# Designing a nanobody against a bacterial SCP orthologue domain

The target was a bacterial SCP orthologue domain-containing protein.

Target sequence: MRDQEVLEEVKSTLALLTAKAPGRAIEVRVPPYAAVQCGDGPTHTRGTPANVIEMNAPTWLALAKGEINWADALINGDIIASGVRADLSEYLPLRIQS

Starting nanobody, numbered sequentially along the chain: QVQLVESGGGSVQAGGSLRLSCAASGSKFDGDVWGWYRQAPGKQRELVAAISDNMMTAYADFVKGRFTISRDNAKNTVYLQMNSLKPEDTAVYYCKAEWDNHGEYEEDDYYWGQGTQVTVSS

This is the structural model for those sequences.
């Protein structure tokens, strides 16, 4: 798969996440492709974000599509989550209809 | 500057249908994601449906196949077809559009419409 195809899928699924969970309380990173902010709460304005979630593209895409669940991915070490509000479980899966 | 204008709201009996439209005007806007949201009196605004630039869609659980979001990029317009309407669908419906400011780091761009009232009577 070309990196451009993965980039487009990651960007589109992250955009659907921001529509479902509006706000800027949590930074979600899927390196090397993209990052977004989502979730209601205190807005990160400067420095290190208070709530950060990081994972690779296969993990993110599997979560978004509901192929794996949040709790298992976190326990397996597939997600790095830092901060009290770094939790996407209430927004997943995205219920995508492509 | 982008302006979003909703239309198509109104009053309908339970079981009826409405089609909401949201047109973007002003600057060229290809929006990374469009969404329809609703807010009933005394409740928080909630997502109804979203559509991405590659036509991926997502729906709230309460939609249960009754609503369909679509977009017409030639007209910079997003639609919400609402079928089998129920009294609990009564709310103000808002359109939101967002784009990614690639490389331009000063601000994130969200645009909200002013809302259109949908009233479903039993």

All structures and binding changes described here were computed rather than observed.

## 1. S52D and Y59H

In the binder's CDR2, S52 lay against the target's helical S12, and Y59 against its loop residue Q97. The variant's predicted affinity came out behind that of the starting design. It could not be placed reliably on the target, so neither mutation could be blamed individually, and both were dropped.

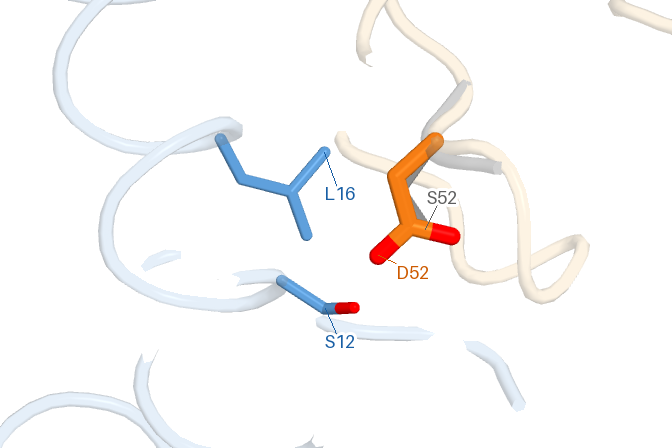
S52D near target S12 and L16, with the old side chain gray, the new one orange and target residues blue. Dashes in these pictures mark polar contacts in a single prediction; some don't hold up in repeat predictions, and the text doesn't count them.

## 2. T57I, Y59W and K96V

Binder T57 hydrogen-bonded to the backbone of target Q97, which Y59 also touched, while K96 in CDR3 grazed target P22. Under these mutations, predicted affinity went down, and they were discarded. The binding geometry was uncertain, although lost polar bonding at 57 or extra bulk at 59 may have contributed.

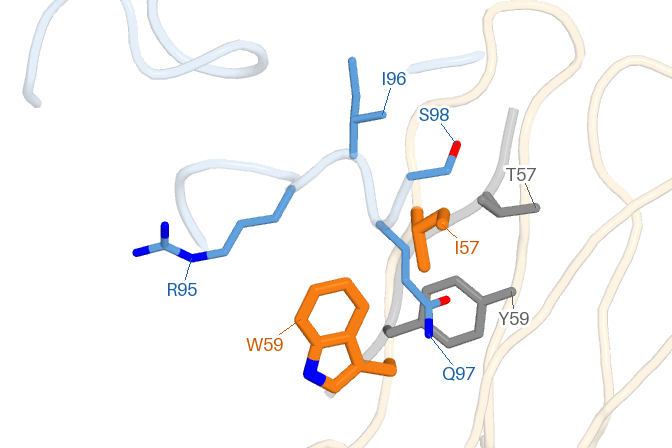
T57I and Y59W beside target R95, I96, Q97 and S98.

## 3. I51F and Y59H

In CDR2, I51 brushed target L16, and Y59 rested on target Q97. When the pair was modeled, the complex was destabilized, and neither mutation was kept. No dependable pose emerged. Every replacement of Y59 so far had accompanied a setback, but none had been tested alone.

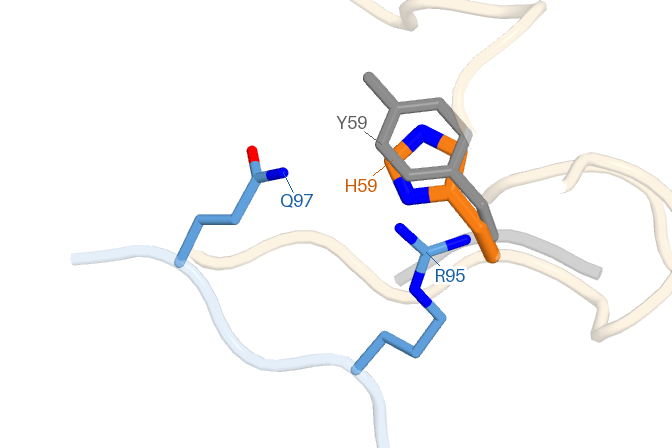
Y59H near target R95 and Q97.

## 4. S52N, T57H and E98R

Binder S52 touched target S12, T57 bonded to the backbone of target Q97, and E98 in CDR3 hydrogen-bonded to target T18. Next to the starting design, the variant was predicted to bind worse and was set aside. Its placement was unresolved, but three larger side chains may have disturbed closely fitted polar contacts.

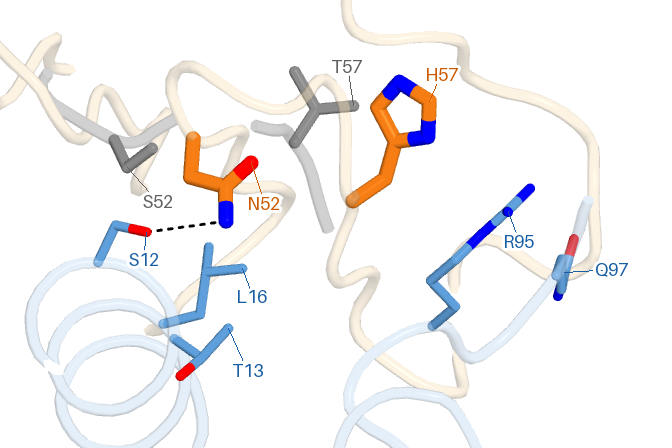
S52N and T57H with target S12, T13, L16, R95 and Q97.

## 5. G31F, W34M and H102D

G31 and W34 in CDR1 had no lasting contact with the target, and H102 in CDR3 only grazed target K11. Predicted affinity came out about even, so the starting design stayed. None of the new residues engaged the target, which probably explained the indifference.

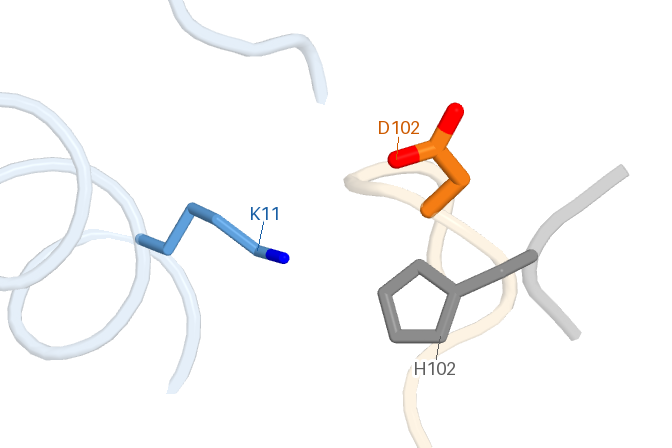
H102D near target K11.

## 6. D32I, M56L and A58L

D32 in CDR1 made no persistent contact. In CDR2, M56 lay against target T13 and I96, and A58 against target L16. Under these mutations, predicted affinity went up sharply, and the variant became the best design so far.

I32 now covered target K11 and A15, L56 bridged target L16 and I96, and L58 reached target L16 and K20. Aliphatic side chains suit alanine, leucine and the hydrocarbon stems of lysines, so better burial of this helix face was the likely reason. The credit belonged to the three jointly.

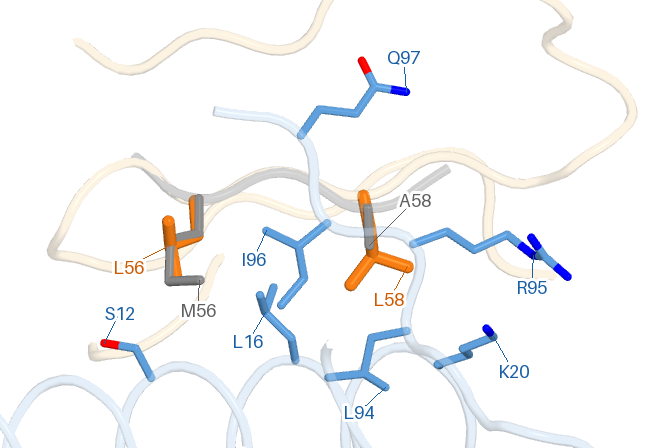
M56L and A58L among target S12, L16, K20 and L94 to Q97.

## 7. E104N

E104 in CDR3 had no regular partner on the target. When E104N was modeled, the complex was essentially unaffected, and the mutation was not retained. N104 stayed clear of the target too, and binder I32 lost contact with target K11 at no evident cost.

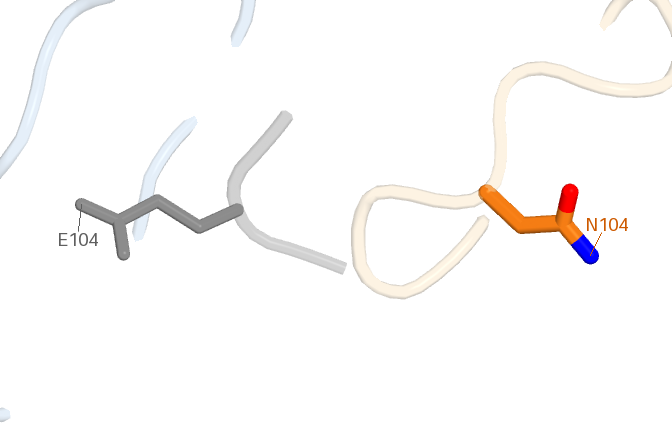
E104N, with no target residue close enough to be drawn.

## 8. I51S and Y105W

Binder I51 brushed target L16, and Y105 in CDR3 lay against E27 on a target strand. Next to the best design so far, the variant was predicted to bind worse and was dropped.

S51 still brushed L16. W105 met target A35 and V36 and hydrogen-bonded to the A35 backbone, while binder L58 gained target L94. However, binder I32 left target K11 and A15. That loss, or weaker internal support for CDR2 from the small serine, may have outweighed the gains.

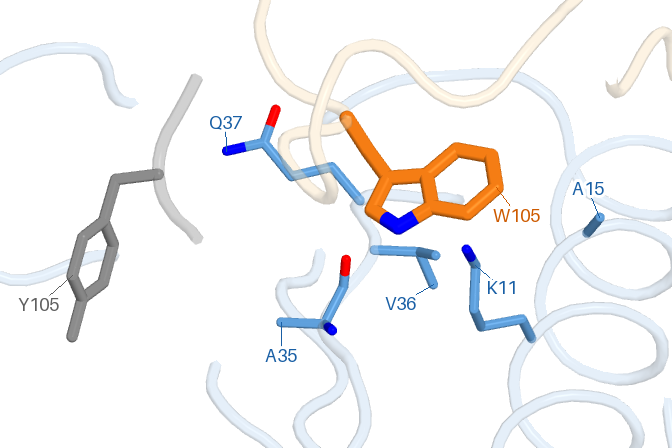
Y105W with target K11, A15, A35, V36 and Q37.

## 9. L56P and Y59G

Binder L56 spanned target L16 and I96, and Y59 touched target Q97. The variant's predicted affinity came out far behind, and it was discarded. No trustworthy pose was found. Proline restricts the backbone and glycine removes a side chain, so together they may have disrupted the segment that paired with Q97.

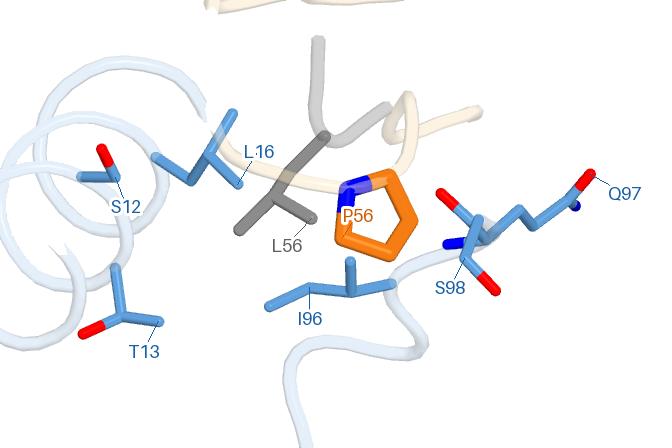
L56P near target S12, T13, L16, I96 and Q97.

## 10. N54L

N54 in CDR2 hydrogen-bonded to target S12. Under N54L, predicted affinity went up, making this the best design so far. L54 settled against target E8 and S12, while binder S52 gained a hydrogen bond to S12. The leucine probably helped by covering more of the helix while a neighbor met the hydroxyl's need for a partner.

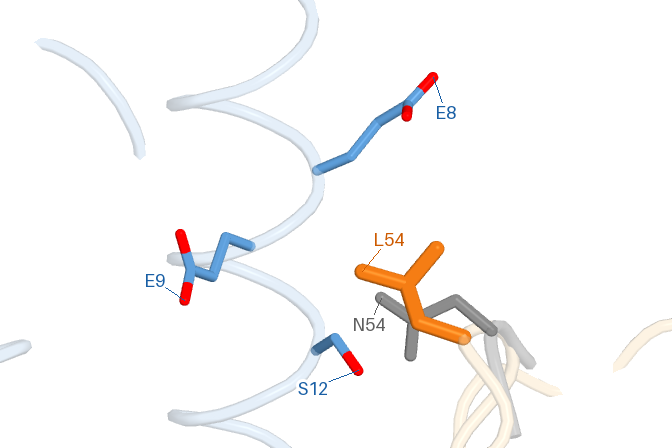
N54L beside target E8, E9 and S12.

## 11. A50Y

A50 in CDR2 lightly touched target L16 and A19. When A50Y was modeled, the complex was strongly destabilized, so alanine stayed. The variant had no reliable pose. The likeliest explanation was crowding, since a lightly touching alanine need not have room around it for an aromatic ring.

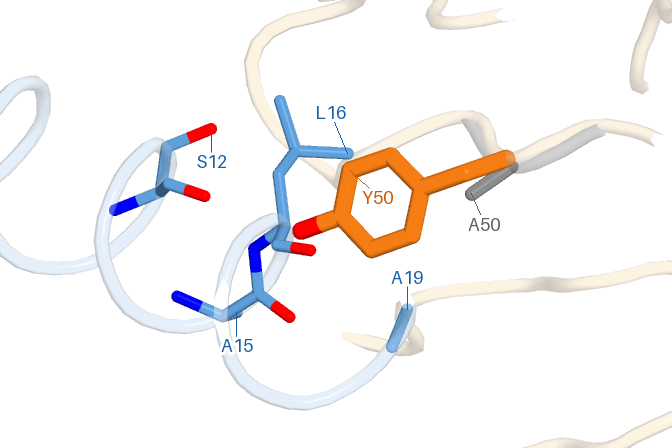
A50Y with target S12, A15, L16 and A19.

## 12. E104F

Binder E104 still made no sustained contact. Next to the best design so far, the E104F variant was predicted to bind about equally well and was not adopted. F104 found no partner either. Acidic, amide and aromatic side chains had now behaved alike here, suggesting a position outside the interface.

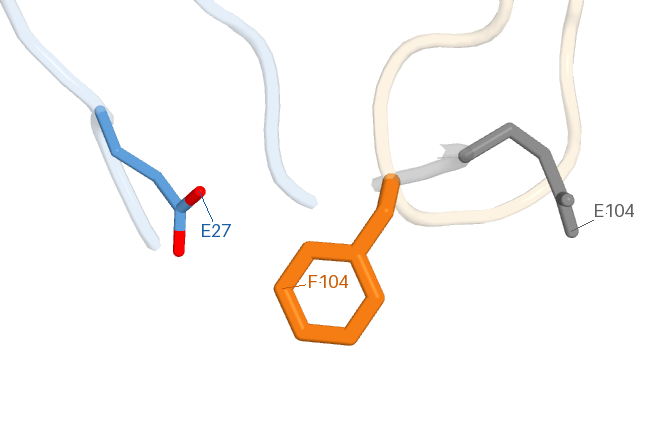
E104F in the vicinity of target E27.

## 13. L54D, L56A and D109N

Binder L54 lay against target E8 and S12, L56 touched target I96, and D109 in CDR3 had no stable contact. Predicted affinity came out far behind, and the mutations were dropped.

D54 hydrogen-bonded to S12, A56 only skimmed target L16, I96 and Q97, and N109 remained unengaged. Binder I32 lost target K11, and binder D53 lost its bond to S12. Reduced hydrophobic burial and a new negative charge near target E8 and E9 were plausible causes, though they could not be separated.

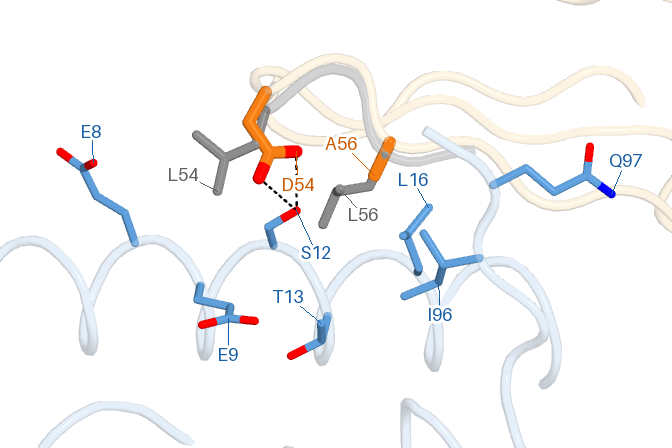
L54D and L56A with target E8, E9, S12, L16 and I96.

## 14. E106I and E107N

In CDR3, E106 had no consistent contact, and E107 grazed target R24. Under these mutations, predicted affinity went up, and the variant became the best design so far.

I106 nestled against target K11 and V36 and formed a backbone-to-backbone hydrogen bond with target A35. N107 touched target T18 and V36, bonded through its backbone to target R24, and hydrogen-bonded to the backbone of target Q37. Binder Y105 also engaged target E27 and A35. Replacing two glutamates, which are costly to bury, probably let the loop settle along the strand, though neither mutation was tested alone.

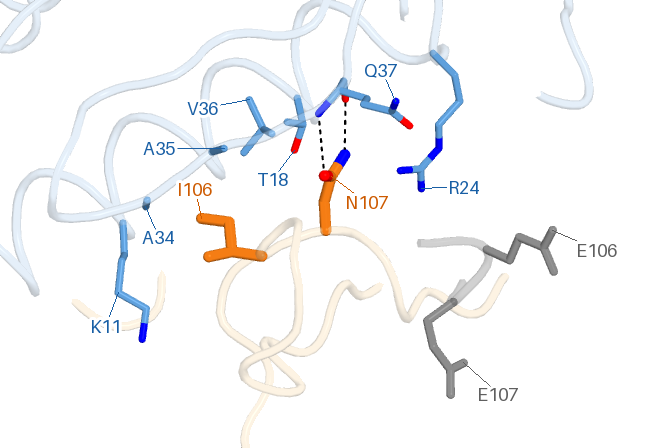
E106I and E107N with target K11, T18, R24 and A34 to Q37.

## 15. D108E

D108 in CDR3 formed a salt bridge with target R24. When D108E was modeled, the complex was largely unaffected, and aspartate was retained. The longer E108 only grazed R24, and binder D100 no longer lay against target K11. The precise salt bridge therefore seemed dispensable, at least with the negative charge preserved.

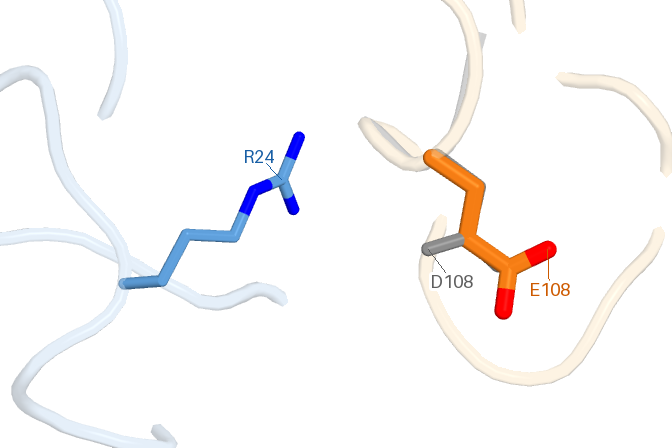
D108E beside target R24.

## 16. L56G, Y105N and D108G

Binder L56 touched target L16 and I96. Y105 hydrogen-bonded to target E27 and lay along target A35 to Q37, while D108 paired with target R24. Next to the best design so far, the variant was predicted to bind far worse and was discarded.

G56 just reached target I96 and Q97, N105 skimmed A35 and V36, and G108 made no lasting contact. Binder L54 and M55 gained target E9, and M55 also T13, but binder I32 lost K11, and S52 and D53 lost their bonds to S12. Removing side-chain bulk from both loops probably loosened the whole fit.

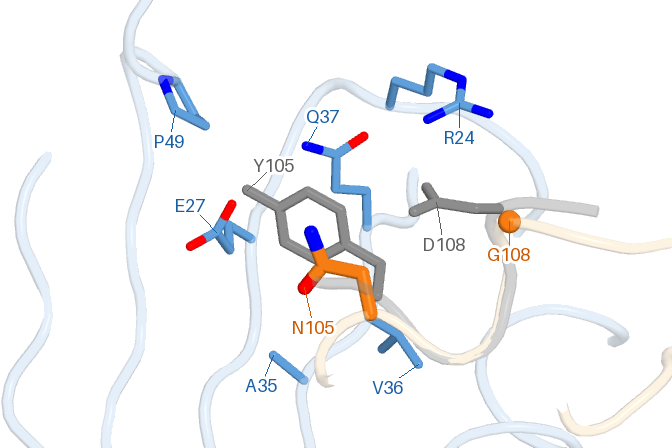
Y105N and D108G with target R24, E27, A35, V36, Q37 and P49.

## What the predictions favored

The best design overall was variant 14, carrying D32I, N54L, M56L, A58L, E106I and E107N. It had a confidently modeled interface and was predicted to bind far better than the start.

Final sequence: QVQLVESGGGSVQAGGSLRLSCAASGSKFDGIVWGWYRQAPGKQRELVAAISDLMLTLYADFVKGRFTISRDNAKNTVYLQMNSLKPEDTAVYYCKAEWDNHGEYINDDYYWGQGTQVTVSS

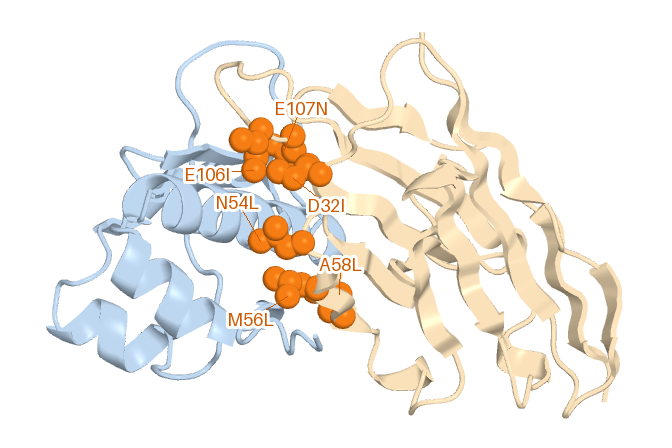
The final complex, with the target pale blue, the binder pale orange and the changed side chains as orange spheres.

The predictions favored aliphatic cover for the target helix from K11 to K20, supplied by binder I32, V33, L47, L54, L56 and L58. Polar partners bordered this patch: binder S52 and D53 for target S12, E98 for T18, Y37 for the A19 backbone and D100 for K11. At the target's C-terminal loop, binder T57 and Y59 held Q97, and D61 paired with R95. Along the target strand A35 to Q37, the favored CDR3 offered an aromatic Y105, an aliphatic I106 and a neutral, polar N107.

The predictions argued against bulk at binder position 50. More tentatively, because those mutations came in groups, they disfavored alanine, glycine or proline at 56, aspartate at 54, and replacing I51, S52, T57, Y59 or Y105. Position 104 and the choice of acid at 108 mattered little.